The starting design was an 82-residue helical minibinder that lay against an alpha/beta hydrolase from Shimia, mainly along its third helix.

Target sequence: MHAIHGIDYVERAGTPLALDLYLPEGNSPSGLVLFAHGGGFVKGDRTAAPAEKLAKRLTALGAAVASVSYRLRTEDRALPVQQRRHIYANRKKAISLGVKLAHNHMGPRFEAARQDVGDAISFLRNGNGPCDFSQSKFGFIGISAGGMIGLSLACPDPLLPSYEKPACVVTLGAALQHPWTLQSDTPPCLMLHSVEDRIVPTENCSVIRSYIDEVHAPIEVQLCERRGHNAPVHALFRDSAPDGTPYWLQALALLRQTGVLSPLPAGA

Starting binder: SSKYTPEGVREFIAAAKARAAAMSIAELKAAIVRLEKELDELILIHKTTKHGSEKAQADSFQDVEQKDDELDIVDEELYAKQ

This is the structural model for those sequences.
Amino acid sequence: MHAIHGIDYVERAGTPLALDLYLPEGNSPSGLVLFAHGGGFVKGDRTAAPAEKLAKRLTALGAAVASVSYRLRTEDRALPVQQRRHIYANRKKAISLGVKLAHNHMGPRFEAARQDVGDAISFLRNGNGPCDFSQSKFGFIGISAGGMIGLSLACPDPLLPSYEKPACVVTLGAALQHPWTLQSDTPPCLMLHSVEDRIVPTENCSVIRSYIDEVHAPIEVQLCERRGHNAPVHALFRDSAPDGTPYWLQALALLRQTGVLSPLPAGA
Amino acid sequence: SSKYTPEGVREFIAAAKARAAAMSIAELKAAIVRLEKELDELILIHKTTKHGSEKAQADSFQDVEQKDDELDIVDEELYAKQ
């Protein structure tokens, strides 16, 4: 694995935002996986665990990994007034529909971070940086706040800035702030959540399931038996679903199904 | 308040990791019991801010998030030592 740290992808008010790029040894990457850290839009960066662990595993399978930093603690005024008004309207609607997220997880901090990660995608997909990913499929793995970003990019609100959708999303302890934007042609997603999460309440899984079922979105919600907000991160690497399939292999299967990873060899 | 500045949060995480690394398995198990209780108390406090300002709600939720991070750090150190 070869790492290139601190690649600037955008400036916000004169301050650069950066990503780390992890590349497989030898030939060109088969695809790209974006990783977005958690931290409630108030903490974390591109070096957050398990970025390097994910990168080691995925680069061994021939994919590149980009771990993205995004704005934290963003003031509401950083967004244009019309975007702020729409975000406030979405938050009010989400609360009325039973979405159980902190106000700041549904507000301008979330939207600013979503736009930053969207710009990181555009940067990489437009042939910028040390590798050309313009013809690659890309997947998204996000933890908590980073997973919320990934779901929102896959299932966007059409009245906010648009970005290229990931081919698939894996989330670890996340929720979608605007579940009414789900469609049947939404990119496939795997949402791994704890049976007991006190930070992003597990009830959010029931909220999104009602929309998944209504529109037949290709989103699978799985509850892991480990308790706690960070439990899905640990379960991804350590545990199996009730049918005996490791959660890690489920994530890999999704990445292969969507062309981010090369298919398994046929037979044997 | 500077309690939740980026620098303050980084220092808290680093200090929590250093403290956990210095603990025995028995000390880590005791810390988990204490931290679980503290987390439950902070969640209750946050629920009482429901009718307060957006700032009060956000600040109390950051208290909950920080305690959950401390608990995860201790849980992970215990896993590594077992």

On that helix, Phe61 rested among the target's Ala102, His105 and Ile199, while Asp68, Asp72, Glu76 and Tyr79 followed the target helix bearing Asn230, His234 and Arg238. Binder Asp69 paired with target Lys43, and the binder's second helix gathered Glu36, Leu39, Asp40 and Ile43 around the target's Arg198. All structures and binding effects described here were computed, and none was measured.

## Variant 1: F61V

F61V, in the third helix, was far inferior to the starting design by the score. The phenylalanine had spanned the target's Ala102, His105 and Ile199; with valine, the binder could not be placed reliably. A short, branched side chain probably could not reach across this patch. The starting design remained the incumbent.

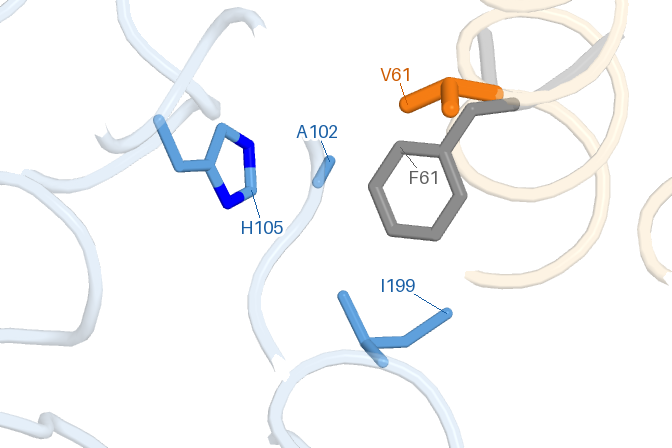
F61V laid onto the earlier design's pose, with the old side chain in gray, the new one in orange and target Ala102, His105 and Ile199 in blue. Dashes in these pictures mark polar contacts in a single prediction; only those that persist from model to model count as bonds in the text.

## Variant 2: Y79D

By the score, Y79D was inferior, and it was dropped. Near the end of the third helix, tyrosine had lain against target Arg238, which the aspartate only grazed. Its charge was complementary, but it was apparently too short to replace the ring's packing with a salt bridge.

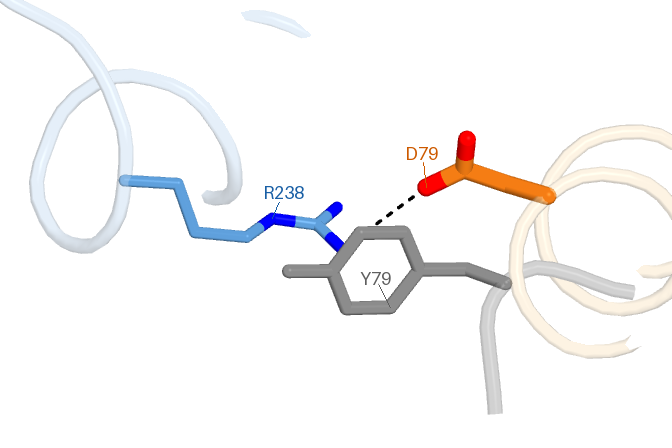
Y79D beside target Arg238.

## Variant 3: D68N

D68N proved superior by the score and became the incumbent. Like the aspartate, this third-helix asparagine touched target Ile199 and hydrogen-bonded to Asn230. Elsewhere, binder Gln57 and Ala58 picked up target His103 and Asn104, respectively, while binder Glu36 lost its salt bridge to Arg198. The unchanged local contacts did not explain the gain, though a neutral amide may be cheaper than a carboxylate to bury beside isoleucine.

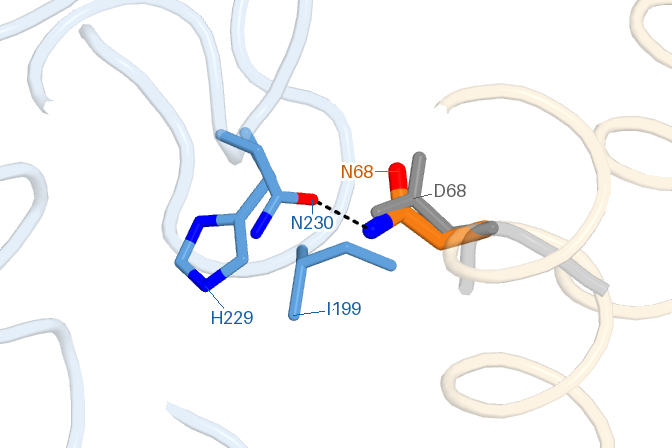
D68N with target Ile199, His229 and Asn230.

## Variant 4: L39Y

The second-helix edit L39Y was far inferior by the score and was discarded. Leucine had leaned on target Arg198, and tyrosine reached Ile199 as well. Binder Glu36 regained its salt bridge and Glu65 met Ile199, but Asp59 lost its pairing with target Arg73. The bulkier ring may have shifted how the helices sat, at a cost the added contacts did not repay.

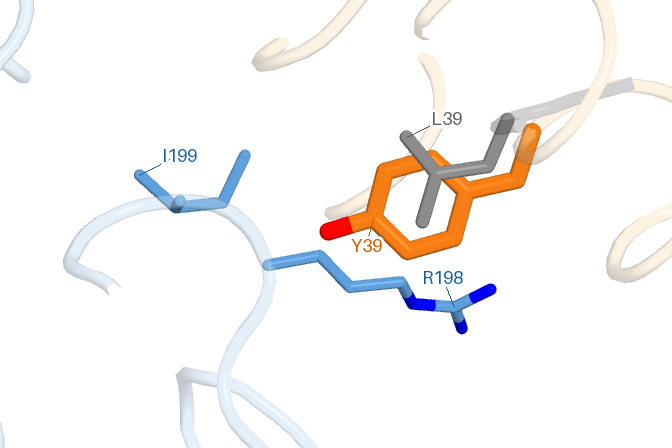
L39Y next to target Arg198 and Ile199.

## Variant 5: G52A

G52A came out about level with the incumbent by the score and was not retained. Neither glycine nor alanine at this binder loop position made lasting contact with the target, consistent with an extra methyl group mattering little there.

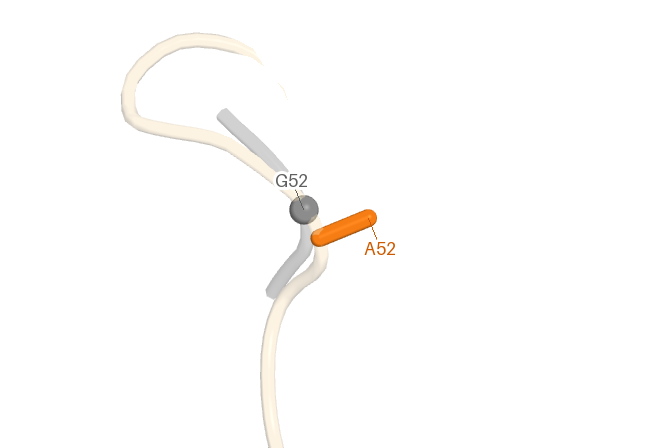
G52A, with no target residue near enough to be drawn.

## Variant 6: A58S

With A58S, the design was inferior by the score, so the incumbent stood. This third-helix position traded packing against target Asn104 for a hydrogen bond to it. Binder Glu36 and Glu54 gained polar contacts, but the links from binder Asp59 to target Arg73 and from binder Glu65 to target His105 disappeared. A hydroxyl must shed water to enter an interface, and the new bonds perhaps failed to cover that cost and those losses.

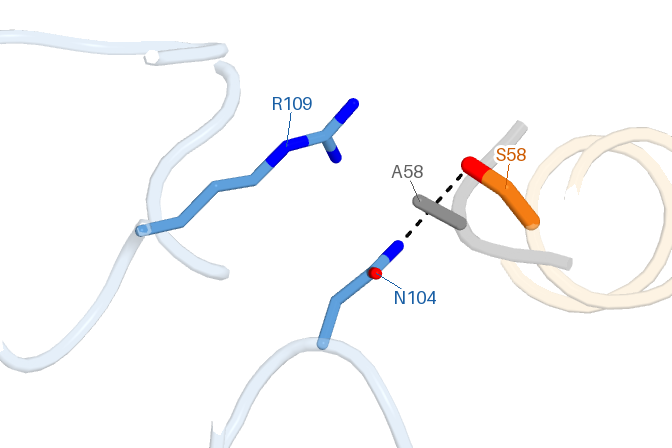
A58S with target Asn104 and Arg109.

## Variant 7: Y79R

Y79R was inferior to the incumbent by the score and was set aside. Where tyrosine had rested on target Arg238, arginine lay against Arg226, bringing two positive charges together, although binder Glu76 gained a salt bridge to Arg226. Since both an acid and a base had fared worse here, the neutral ring's contact with Arg238 seemed to be what counted.

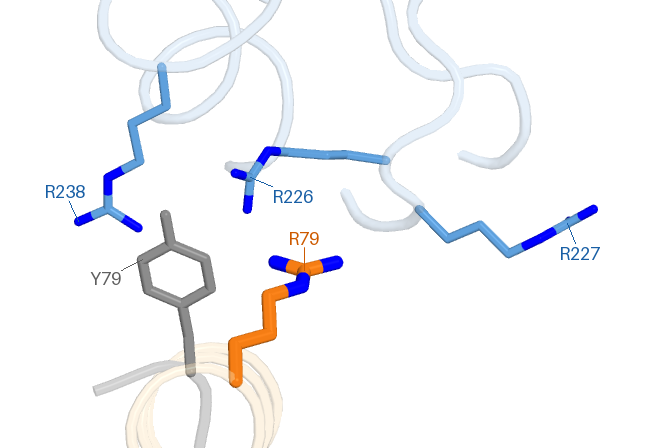
Y79R among target Arg226, Arg227 and Arg238.

## Variant 8: E76M

E76M, late in the third helix, was inferior by a wide margin on the score and was not kept. Methionine preserved the glutamate's contact with target His234 but could not form its salt bridge to Arg238. That suggested the charge mattered more than simply occupying the space.

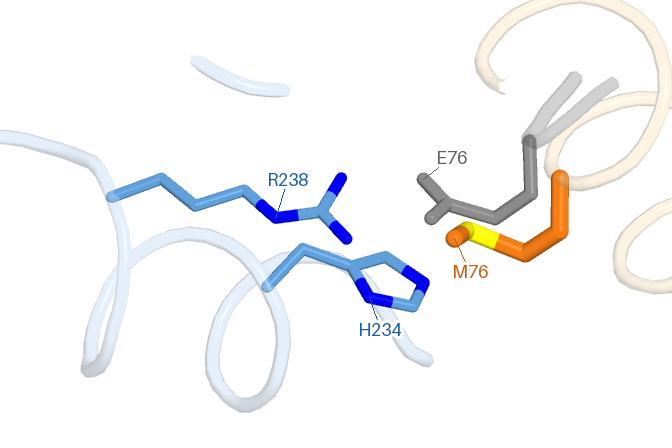
E76M facing target His234 and Arg238.

## Variant 9: E76F

E76F, too, was far inferior by the score, and glutamate stayed. The ring lay against target His234, but the Arg238 salt bridge was again missing, and binder Asn68 lost its hydrogen bond to target Asn230. A flexible and an aromatic hydrophobe had now both fallen well short, pointing to the lost carboxylate as the common cause.

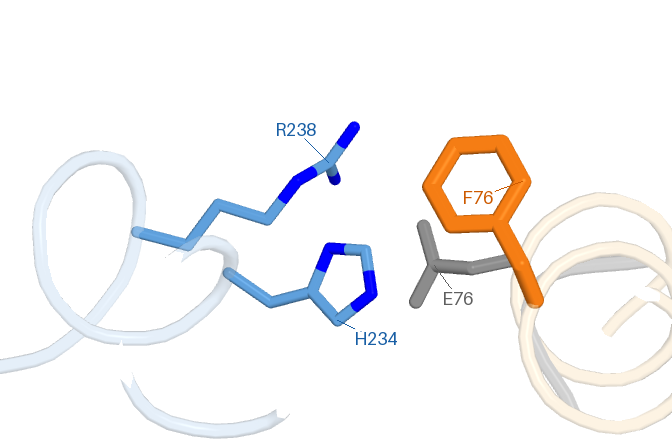
E76F alongside target His234 and Arg238.

## Variant 10: D72G

The score placed D72G as far inferior, leaving the incumbent unchanged. From the third helix, aspartate had touched target Asn230 and hydrogen-bonded to His234; the glycine variant gave no dependable model of the complex. Glycine both removes the side chain and tends to loosen a helix, and either effect could have been responsible.

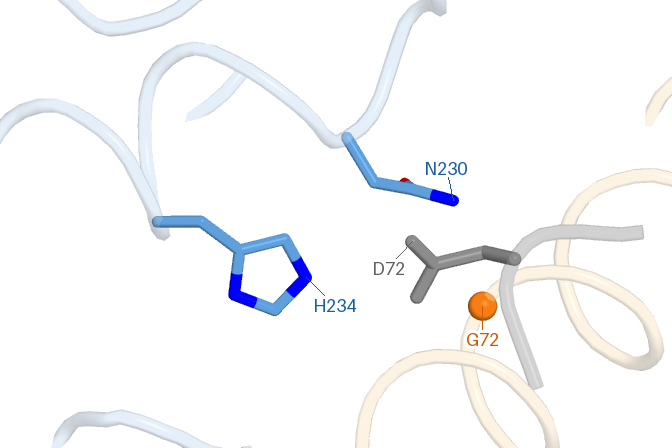
D72G near target Asn230 and His234.

## Variant 11: F61A

F61A was far inferior by the score and went no further. Phenylalanine had covered target Ala102, His105 and Ile199, whereas alanine left the binder's position uncertain. As with valine, a small hydrophobic group seemed insufficient, even though alanine suits a helix well.

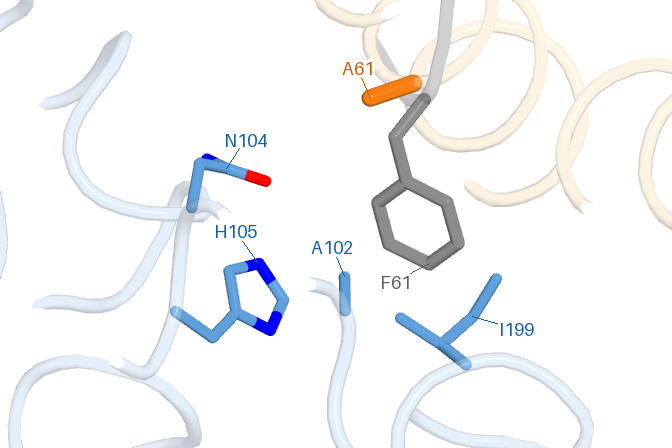
F61A superimposed on the earlier design's pose, with target Ala102, Asn104, His105 and Ile199.

## Variant 12: Q66N

Q66N was superior by the score and joined D68N in the new incumbent. The third-helix glutamine had only brushed target Lys43, while asparagine, one methylene shorter, hydrogen-bonded to it. Binder Glu36 also engaged target Arg198, and Leu39 reached Ile199, although binder Glu54 and Gln57 let go of target Arg91 and His103. The shorter amide was plausibly better placed for the lysine, but the wider rearrangement may have contributed.

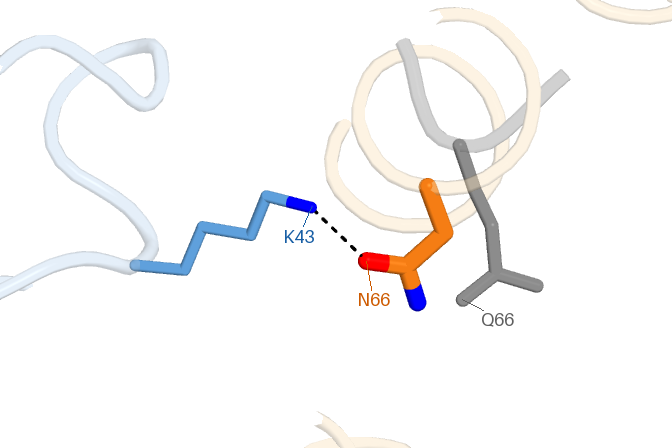
Q66N beside target Lys43.

## Variant 13: L39E

L39E turned out inferior by the score, so leucine remained. Leucine had contacted both Arg198 and Ile199 on the target; glutamate kept only Arg198, adding a salt bridge to it. Binder Glu36 lost its own bridge to that arginine, and binder Glu54 and Gln57 lost contacts with target Glu75 and Arg109. The new acid may merely have displaced an existing partner. Taken with L39Y, this suggested a preference for a medium-sized aliphatic side chain.

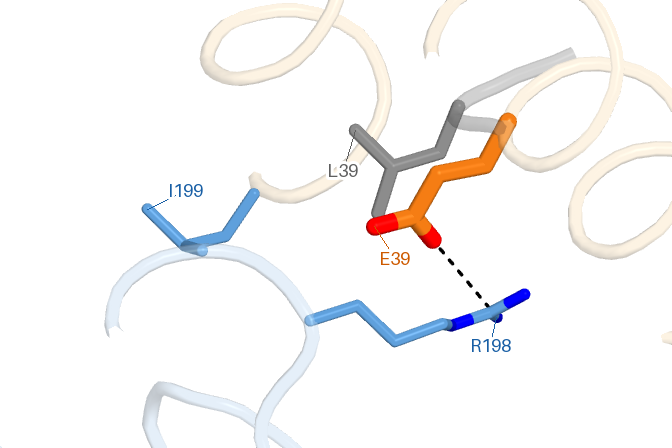
L39E with target Arg198 and Ile199.

## Variant 14: F61H

By the score, F61H was far inferior and was rejected. In the incumbent, phenylalanine nestled among target Gly40, Val42, Ala102, Asn104 and His105, but histidine yielded no convincing bound arrangement. Aromaticity alone was apparently not enough: all three replacements were consistent with a site that favored a large, nonpolar ring.

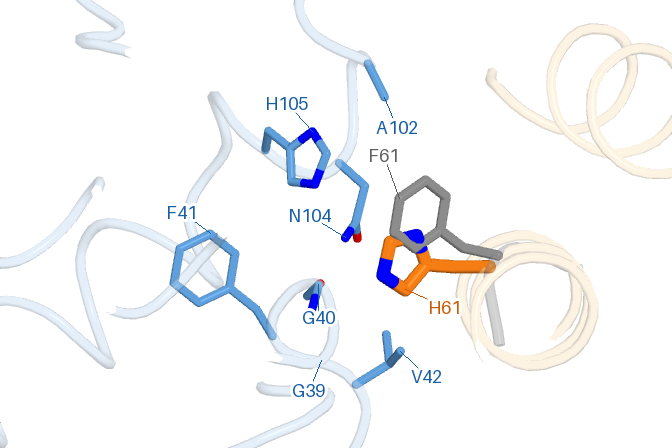
F61H laid onto the earlier design's pose, with target residues including Gly40, Val42, Ala102, Asn104 and His105.

## Variant 15: Q57Y

Q57Y was roughly equivalent by the score, and the incumbent held. The third-helix glutamine had hydrogen-bonded to target Arg109; tyrosine instead lay against Asn104 and bonded to its backbone. Binder Leu39 lost touch with target Ile199, while binder Lys55 no longer sat near the like-charged target Arg73. These gains and losses may have cancelled.

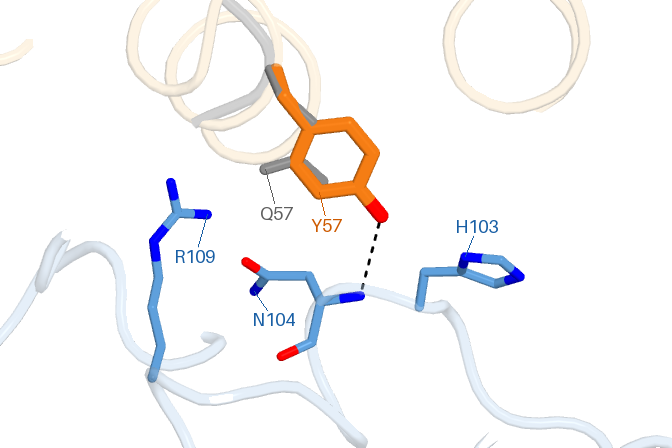
Q57Y with target His103, Asn104 and Arg109.

## The final design and what the target favors

The best design carried D68N and Q66N. It was far superior to the start by the score, and its interface was predicted with confidence.

Final binder: SSKYTPEGVREFIAAAKARAAAMSIAELKAAIVRLEKELDELILIHKTTKHGSEKAQADSFQDVENKNDELDIVDEELYAKQ

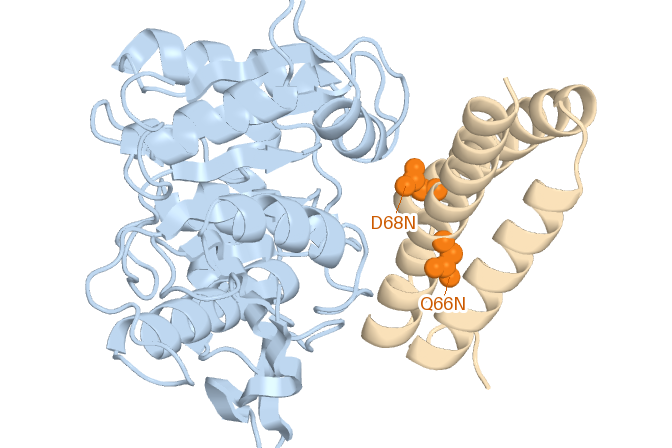
The whole final complex, with the target pale blue, the binder pale orange and the side chains changed by Q66N and D68N as orange spheres.

The predictions favored a third helix anchored by a large nonpolar ring at binder position 61, an aspartate at 72 facing target Asn230 and His234, and a glutamate at 76 paired with target Arg238. They preferred asparagine at 66, for target Lys43, and at 68, beside target Ile199 and Asn230. Among the residues tried, the binder did best with tyrosine at 79, alanine at 58 and leucine at 39, the last against target Arg198 and Ile199.

The edits to avoid, on these predictions, were smaller or more polar residues at 61, glycine at 72, hydrophobes at 76 and either charge at 79. Serine at 58 and tyrosine or glutamate at 39 were also disfavored: each added a local interaction while contacts elsewhere were lost, so a new contact had to be weighed against the whole modelled interface.